# Designing a Minibinder Against a Fido Domain-Containing Protein

How can a small protein hold a surface that is greasy in one place and positively charged in the next? That is the chemical problem posed by this target, a Fido domain-containing protein from Armatimonadota; the chain shown may be one domain of it.

Target sequence: MSAMMHYLTVQDVLWVNLTVTKRVNHFNEARLEEATFYQCAYGDSTGLVPQAGRFMSGFLRMHPIASGNEATAFVSGIAFLRMNGKNIKLSDSDAAQWLAEISAKRKTGRESIEAIVEDFDAGHEPDLRAIVGGVLADFPQTIEHLVSEADSQSVGA

The starting design is a 90-residue minibinder.

Starting sequence: MSDDDVNSILLEGASEEALDALLSIQMTYGDVLFDLLAERSASGEPRVELDDSDPDDPTLSFIFETDDGEDVLEISASELEEAARERRRR

Folding the sequences together gives this model.
């Protein structure tokens, strides 16, 4: 049982959102705080993977930011795992569908992560912005897709 | 949030200094900036530039593309602080 986890701040989540959307987006303060708190231990969601799963599922449900909520939940959830020595074994080509199953509530975030979790060398003093950069580099097409699909300005057919 | 209001600010062309300033503003003032843009009847998705020609009172320039060219809305650091004080009084 890990007694010392590295948690994301609201500022960290906003940094992720800024980097994935290339925008500063309006947000609901109370919803964003609640969505960010889903990473914390609560009830049966105790331990890194259950907490990351609750975070992804909860953030997707709360939808606290004007744009990029799916990409933000995805990148922040993986960054939270990597900050704490875990990763998911997931290709850029599979990731959008993987997240869609969680968003549609066909799978929980916990079970989705448990199925593909692996060890990750975060180093001695993990740096959130460096880790976020690594996630962006690993999932460039997924992030572009998630931002494009979520835009309220989608072009009709 | 309103479909007619400014809900996003484009970072295309924004310097790294402008990005850090905007993130700092979000953390310091919450959504005061978006309230100011709404109060001035701004709409759409502007891009932003930092104008630090006055280092004592730097200014964010929000640039809106229109049919007739570019409209610019400026919000200074002192305007943000004044708006934050007004919001705390509510």
């Amino acid at each position: 049982m890990s007694a010392m986890m590295h948690y994301l701040t609201v500022q960290d989540v906003l940094w992720v959102n800024l980097t994935v959307t290339k925008r500063v987006n309006h947000f609901n303060e109370a919803r964003l705080e609640e969505a960010t708190f889903y990473q914390c231990a609560y009830g049966d969601s105790t331990g890194l993977v259950p907490q990351a799963g609750r975070f992804m599922s909860g953030f997707l449900r709360m939808h606290p930011i004007a744009s990029g909520n799916e990409a933000t939940a995805f990148v922040s959830g993986i960054a939270f795992l990597r900050m704490n020595g875990k990763n998911i074994k997931l290709s850029d080509s599979d990731a959008a569908q993987w997240l869609a199953e969680i968003s549609a509530k066909r799978k929980t975030g916990r079970e989705s992560i448990e199925a593909i979790v692996e060890d990750f060398d975060a180093g001695h003093e993990p740096d959130l912005r460096a880790i976020v950069g690594g996630v962006l580099a690993d999932f460039p097409q997924t992030i572009e897709h998630l931002v494009s699909e979520a835009d309220s300005q989608s072009v009709g057919a | 949030m309103s479909d007619d209001d400014v809900n996003s600010i484009l970072l295309e062309g924004a310097s790294e200094e402008a990005l850090d300033a905007l993130l700092s503003i979000q953390m310091t003032y919450g959504d005061v900036l978006f309230d100011l843009l709404a109060e001035r009847s701004a709409s759409g998705e502007p891009r932003v530039e930092l104008d630090d020609s006055d280092p004592d009172d730097p200014t964010l320039s929000f640039i809106f593309e229109t049919d007739d060219g570019e409209d610019v809305l400026e919000i200074s650091a002192s305007e943000l602080e004044e708006a934050a004080r007004e919001r705390r009084r509510r």

On the target, helices offer Val10, Leu14, Trp15 and Leu18, which are nonpolar, beside polar Gln11 and positively charged Arg129. Next to them runs a strand, Arg23 to Asn25, flanked by Lys22 and His26. A binder must cover the greasy part, pair with the strand's backbone and answer the positive charges.

In the starting design, the segment from Asn7 to Leu11 lies along the target strand, with backbone hydrogen bonds to Lys22, Val24 and His26. Its first helix places Leu22, Leu23, Gln26, Met27 and Phe34 against the target, and Glu45 forms a salt bridge with Arg23. All structures here are models, and every binding effect is a prediction computed from those modelled interfaces, not a measurement. Each round starts from the running best.

## Round 1: V6L + M27L + F34H

Three binder residues change. Val6 sits in the loop before the strand and only grazes target His26. Met27, on the helix, covers Gln11 and Leu14. Phe34, further along, lies against Val24, Asn25 and His26.

Binding after V6L + M27L + F34H is predicted to be much weaker, so the starting design remains the running best. The model finds no reliable placement for the variant, leaving no new contacts to read. Histidine is more polar than phenylalanine, which may suit the spot by Val24 less well, but the three mutations cannot be separated.

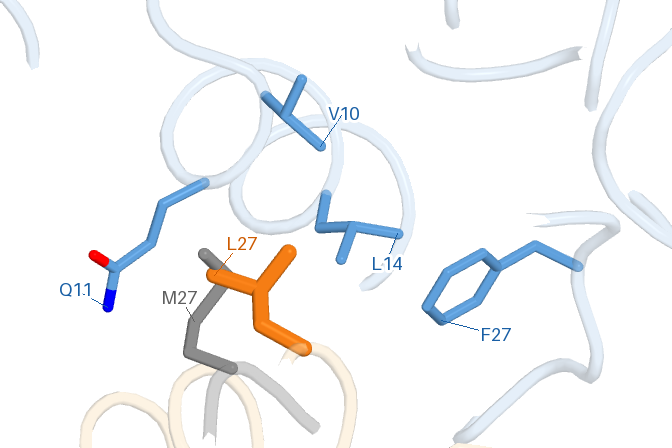
Close-up of M27L near target residues Val10, Gln11, Leu14 and Phe27, with the old side chain gray, the new one orange and the target's residues blue. Dashes in these pictures mark polar contacts in a single prediction; the description keeps to bonds found in a majority of the models.

## Round 2: L11F + E12D + L22K

Binder Leu11 touches target Leu18, Lys22, Arg23 and Val24, and its backbone bonds to that of Lys22. Glu12 has no steady contact. Leu22, on the helix, rests against Val24.

Per the model, L11F + E12D + L22K probably lowers affinity for the target by a wide margin, and the running best stands. Again the variant cannot be placed dependably. A likely contributor is L22K, which puts a positive charge where a nonpolar side chain met Val24, in a neighborhood that already holds Lys22 and Arg23.

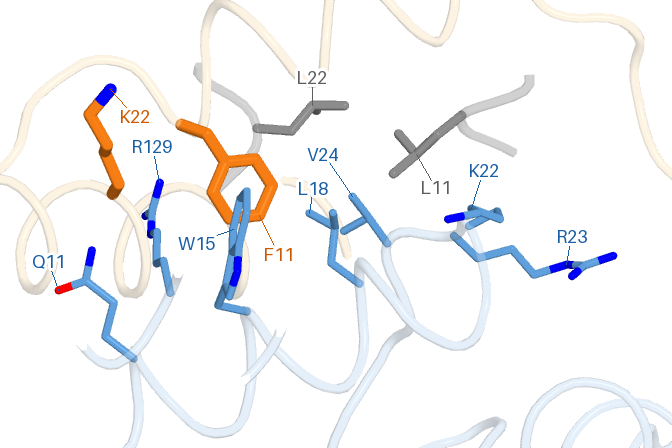
L11F and L22K laid onto the earlier design's pose, near target residues Gln11, Trp15, Leu18, Lys22, Arg23, Val24 and Arg129.

## Round 3: L19A + F34L

Binder Leu19 makes only slight contact with target Leu18 from the helix. Phe34 covers Val24, Asn25 and His26.

The L19A + F34L variant is predicted to show far weaker binding than the running best, which is kept. Leu34 now reaches only His26, while Ala19 grazes Trp15 and Leu18. Elsewhere, Ser8 loses its hydrogen bond to Asn25. Leucine lacks phenylalanine's broad aromatic ring, which may explain the lost coverage at position 34.

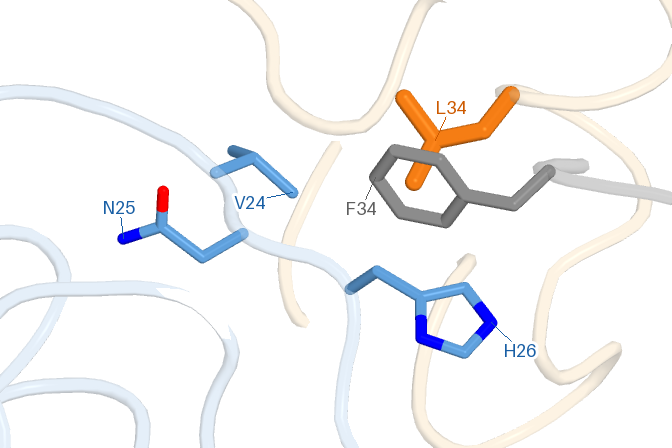
Close-up of F34L near target residues Val24, Asn25 and His26.

## Round 4: L22V + M27V

Both mutations shorten helix side chains. Binder Leu22 packs against target Val24, and Met27 against Gln11 and Leu14.

The L22V + M27V variant is built from the running best. Toward the target, it is predicted to be the weaker binder, and it is set aside. Val22 still meets Val24, but Val27 keeps only Gln11. Gln26 also gives up Leu14, and Leu11 and Glu45 lose packing on Arg23. Valine's smaller size probably leaves the nonpolar patch less well filled.

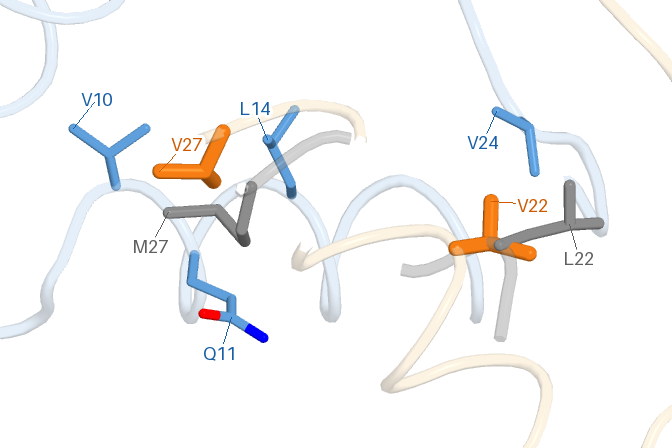
Close-up of M27V and L22V near target residues Val10, Gln11, Leu14 and Val24.

## Round 5: L23A + M27F

One helix side chain shrinks and another grows. Binder Leu23 packs on target Leu14 and Trp15; Met27 covers Gln11 and Leu14.

Here L23A + M27F is examined. Binding to the target is predicted to be enhanced by it, and both mutations carry forward in a new running best. Ala23 keeps Trp15 but not Leu14, while Phe27 reaches Val10 as well as Gln11. Ser8 gains a hydrogen bond to Arg23, and Asn7 now packs on Ala66. The large nonpolar ring beside Val10 is a plausible source of the gain, though the pair was tested only together.

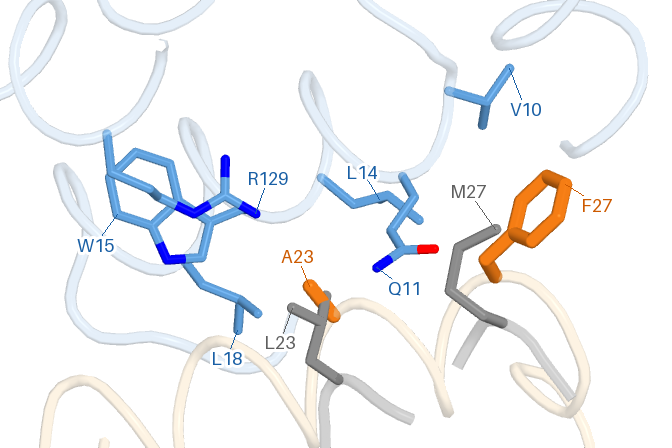
Close-up of L23A and M27F near target residues Val10, Gln11, Leu14, Trp15, Leu18 and Arg129.

## Round 6: F27Y + D31E + L37F

Binder Phe27 lies on target Val10 and Gln11. Asp31 only brushes His26, and Leu37, later in the same helix, packs on Val24.

Binding after F27Y + D31E + L37F is predicted to be weaker, so none of the three is kept. Yet there are gains: Tyr27 adds a hydrogen bond to target Glu33, and Glu31 forms one to His26. Against them, Phe37 has no steady contact, and Asn7 leaves Ala66. Losing the nonpolar contact with Val24 may matter, but the contacts do not settle the balance.

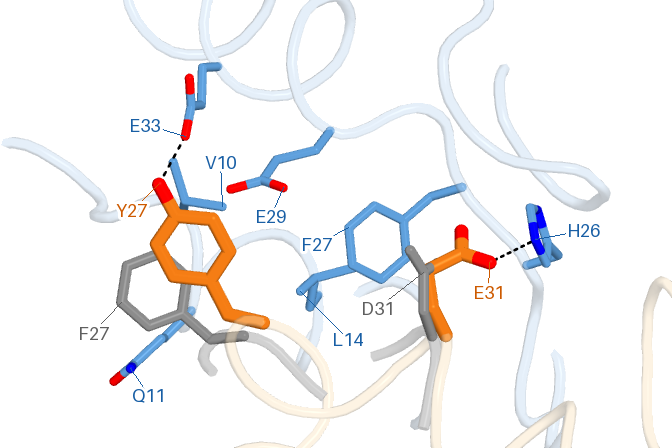
Close-up of F27Y and D31E near target residues Val10, Gln11, Leu14, His26, Phe27, Glu29 and Glu33.

## Round 7: I9Q + L22F + F27Y

Binder Ile9 pairs backbone to backbone with target Val24. Leu22 now packs on Leu18, and Phe27 on Val10 and Gln11.

Per the model, I9Q + L22F + F27Y probably lowers affinity for the target, and strongly; the running best is unchanged. No trustworthy interface emerges from the modelling, so the fate of each contact is unknown. Glutamine's polar side chain may favor the strand position less than isoleucine's, but this combination does not isolate it.

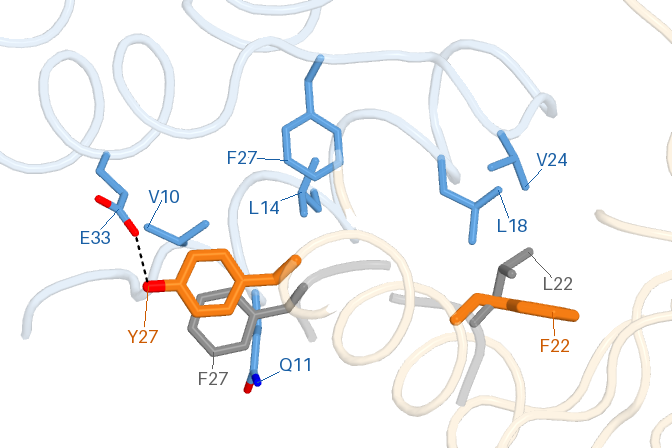
Close-up of F27Y and L22F near target residues Val10, Gln11, Leu14, Leu18, Val24, Phe27 and Glu33.

## Round 8: S8T + I9L + Q26H

Binder Ser8 hydrogen-bonds to target Arg23 and Asn25. Ile9 holds its backbone bond to Val24. Gln26, on the helix, uses its side chain to bond to the backbone of Asn25 and also packs on Phe27.

The S8T + I9L + Q26H variant is predicted to show weaker binding than the running best, which stays in place. Leu9 retains the backbone bond, and His26 of the binder retains the bond to Asn25 while touching more neighbors. Thr8, however, packs on Arg23 without either hydrogen bond. Losing those polar contacts is one possible cost.

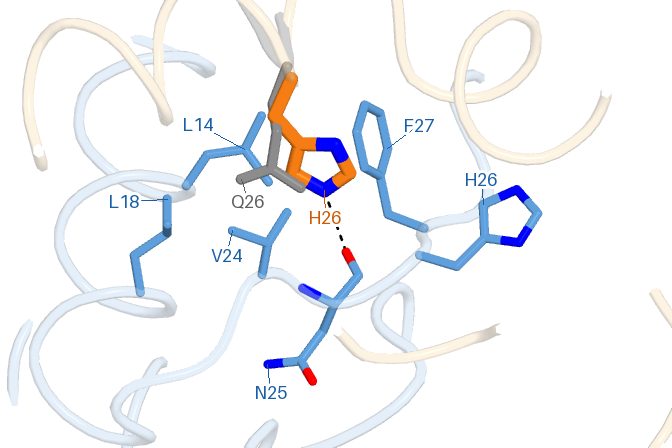
Close-up of Q26H near target residues Leu14, Leu18, Val24, Asn25, His26 and Phe27.

## Round 9: I9N + L19M

Binder Ile9 again supplies the backbone bond to target Val24. Leu19 makes light contact with Trp15, Leu18 and Thr19.

The I9N + L19M variant is built from the running best. Toward the target, it is predicted to be by far the weaker binder, and it is dropped. The whole binder shifts. Asn9 has no steady contact, and Asn7 loses its backbone bond to His26, although Met19 packs on Leu18. Asparagine's polar side chain may suit this strand position poorly, but L19M could also contribute.

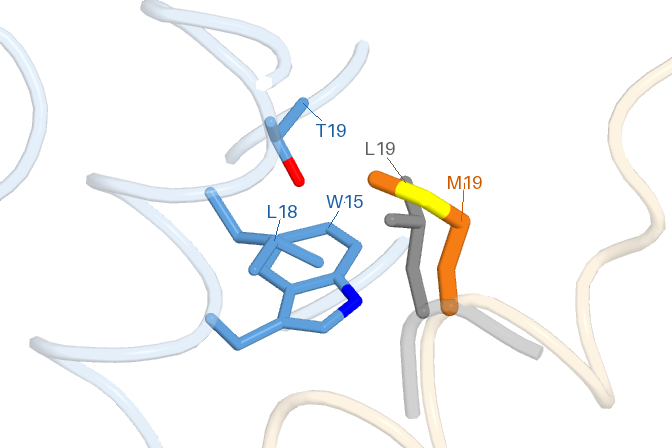
Close-up of L19M near target residues Trp15, Leu18 and Thr19.

## Round 10: S8G + L10V

Both mutations lie on the binder's strand. Ser8 hydrogen-bonds to target Arg23 and Asn25; Leu10 packs on Lys22 and Arg23.

Here S8G + L10V is examined. Binding to the target is predicted to be sharply diminished by it, and the running best remains. Gly8 merely skims Arg23, Val24 and Asn25, and Val10 has only faint contact with Lys22 and Arg23. Glycine has no side chain with which to replace serine's hydrogen bonds, a likely part of the loss.

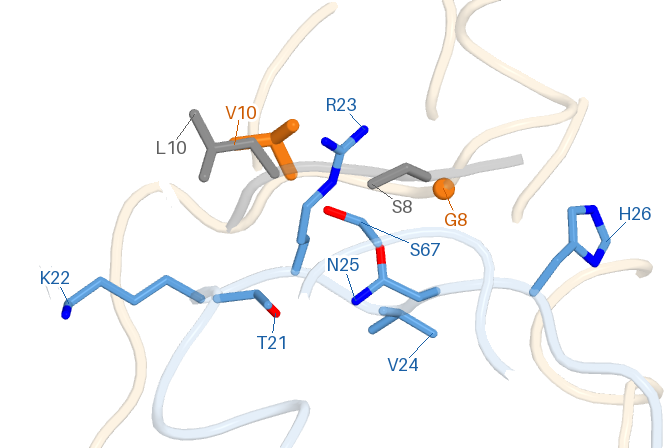
Close-up of S8G and L10V near target residues Thr21, Lys22, Arg23, Val24, Asn25, His26 and Ser67.

## Round 11: L10A + D20Y

Binder Leu10 packs on target Lys22 and Arg23. Asp20, on the helix, has a salt bridge with Arg129 and a hydrogen bond to Trp15.

Binding after L10A + D20Y is predicted to be about the same, so the running best is retained without these mutations. Ala10 keeps only Arg23. Tyr20 packs on Gln11, Trp15 and Arg129 and hydrogen-bonds to Asp12. Meanwhile, binder Glu16 forms a salt bridge with Arg129, which may offset the charge lost at position 20.

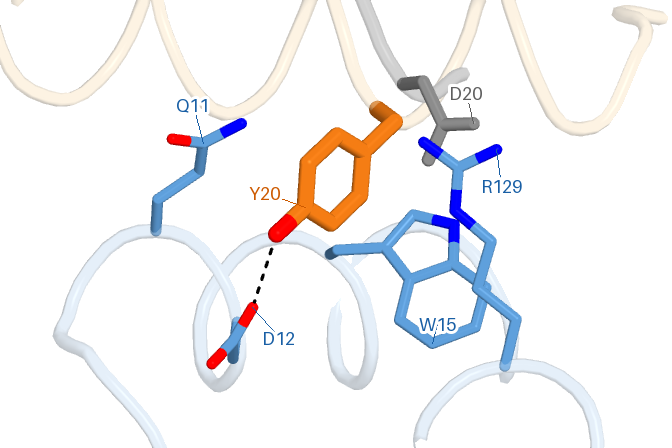
Close-up of D20Y near target residues Gln11, Asp12, Trp15 and Arg129.

## Round 12: I9Q + L10T + F34N

Binder Ile9 bonds through its backbone to target Val24, Leu10 covers Lys22 and Arg23, and Phe34 packs on Val24 and His26.

Per the model, I9Q + L10T + F34N probably lowers affinity for the target by a large amount; nothing carries forward. The model cannot settle on how this variant docks. All three mutations replace nonpolar side chains with polar ones, so a loss of nonpolar cover is a reasonable inference, without showing which matters most.

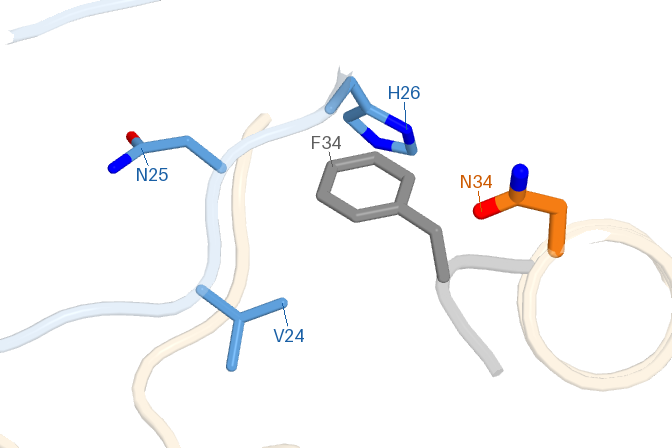
Close-up of F34N near target residues Val24, Asn25 and His26.

## Round 13: A23L + S24A

Binder Ala23 packs on target Trp15. Its helix neighbor Ser24 only skirts Gln11.

The A23L + S24A variant is predicted to show weaker binding than the running best, which is unchanged. Leu23 actually covers more, meeting Leu14, Trp15 and Leu18, while Ala24 still just skirts Gln11. At the strand, Ser8 loses its hydrogen bond to Arg23, and Asn7 loses Ala66. These mixed changes do not clearly explain the result.

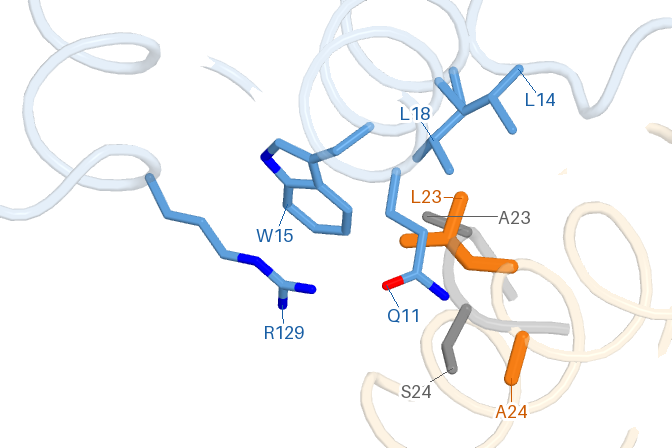
Close-up of A23L and S24A near target residues Gln11, Leu14, Trp15, Leu18 and Arg129.

## Round 14: I9V + L11I + A23L

Binder Ile9 and Leu11 make backbone bonds to target Val24 and Lys22, respectively. Leu11 also packs on those two residues, while Ala23 touches Trp15.

The I9V + L11I + A23L variant is built from the running best. Toward the target, it is predicted to be the stronger binder, and all three mutations carry forward. Both backbone bonds survive. Ile11 spreads over Leu18, Lys22, Arg23 and Val24, and Leu23 regains Leu14. Glu16 also forms a salt bridge with Arg129. Wider nonpolar cover may help, but credit belongs to the set.

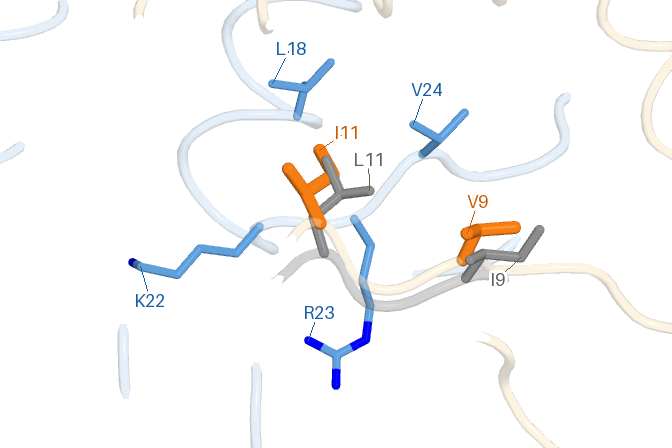
Close-up of L11I and I9V near target residues Leu18, Lys22, Arg23 and Val24.

## Round 15: S8H + L22A + D31M

Binder Ser8 hydrogen-bonds to target Asn25, Leu22 packs on Val24, and Asp31 hydrogen-bonds to His26, despite the like charge of nearby Glu29.

Here S8H + L22A + D31M is examined. Binding to the target is predicted to be greatly diminished by it, and the running best holds. His8 packs on Arg23 and Asn25 without the hydrogen bond, Ala22 barely meets Leu18 and Val24, and Met31 trades His26 for Glu29. Alanine's small size probably costs nonpolar contact, alongside the lost polar ones.

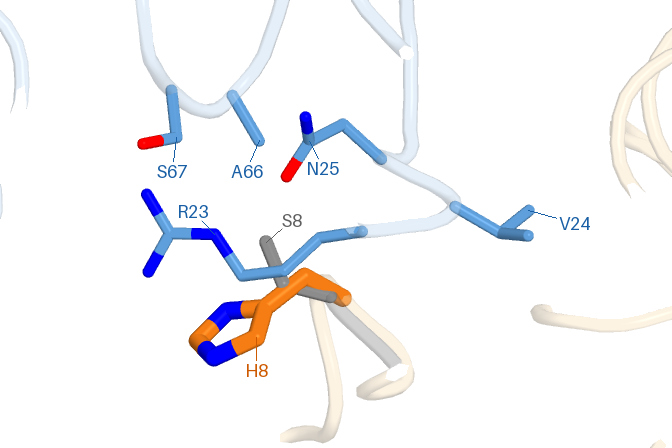
Close-up of S8H near target residues Arg23, Val24, Asn25, Ala66 and Ser67.

## Round 16: S8N + I11E

Binder Ser8 hydrogen-bonds to target Asn25. Ile11 covers Leu18, Lys22, Arg23 and Val24 and has a backbone bond to Lys22.

Binding after S8N + I11E is predicted to be far weaker, so the running best is kept. The interface cannot be modelled with confidence. Glutamate could attract Lys22 and Arg23, but its charge is a poor match for nonpolar Leu18 and Val24, which may weigh more.

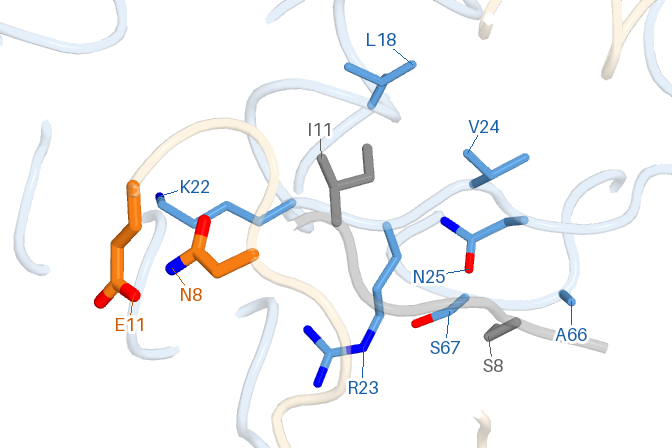
I11E and S8N laid onto the earlier design's pose, near target residues Leu18, Lys22, Arg23, Val24, Asn25, Ala66 and Ser67.

## Round 17: L50V + L60F

Binder Leu50 and Leu60 sit on its second and third strands, and neither has a steady contact with the target.

Per the model, L50V + L60F probably boosts affinity for the target, and both mutations join the running best. The new side chains do not touch the target either. Asn7 regains Ala66, while Phe34 loses Val24 and Glu45 loses packing on Arg23. The contacts do not explain the gain; an indirect effect through the binder's own fold is possible.

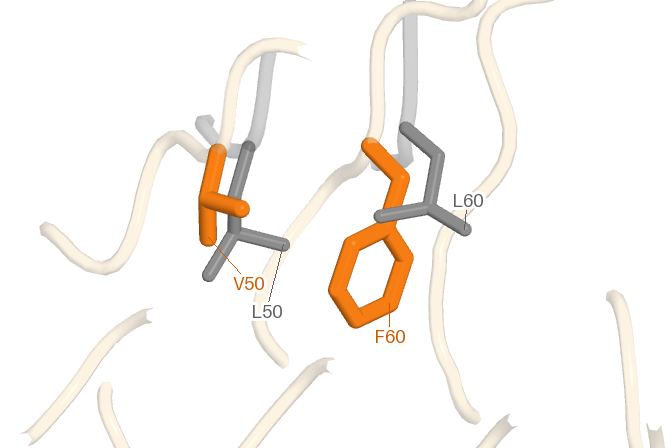
Close-up of L50V and L60F, with no target residue close enough to be drawn.

## The final design

The Round 17 variant is the overall best, predicted to bind far more strongly than the starting design. It differs from the start by I9V, L11I, M27F, L50V and L60F; position 23 has returned to leucine.

Final sequence: MSDDDVNSVLIEGASEEALDALLSIQFTYGDVLFDLLAERSASGEPRVEVDDSDPDDPTFSFIFETDDGEDVLEISASELEEAARERRRR

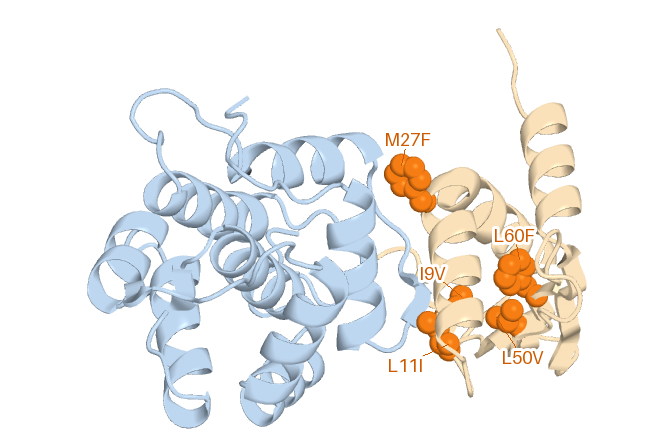
The whole final complex, with the target pale blue, the binder pale orange and the side chains that differ from the start shown as orange spheres.

## What this target wants from a binder

The predictions favor a nonpolar helix face against the target's Val10, Leu14, Trp15, Leu18 and Val24. In the binder, leucine serves at positions 19, 22 and 23, and phenylalanine at 27 and 34. Smaller or more polar replacements at 22 and 34 appear only in variants predicted to bind less well. Position 23 is less clear, since alanine and leucine each occur in designs with predicted gains. At 27, tyrosine's extra hydrogen bond brings no predicted benefit in its combination.

Along the strand, the predictions favor valine or isoleucine at 9 and leucine or isoleucine at 11, preserving the backbone bonds. Asparagine or glutamine at 9, and phenylalanine or glutamate at 11, are best avoided. Serine suits 8, where every substitute accompanies a predicted loss. Leucine at 10 is a sound choice, though alanine is tolerated alongside D20Y.

Polar side chains belong at the rim: Gln26 for the backbone of Asn25, Asp31 for His26, Glu45 for Arg23, and Glu16 and Asp20 for Arg129. Asp20 is not strictly required, given the predicted tie in Round 11. Because every round combines mutations, these remain lessons about patterns, not proof for any single residue.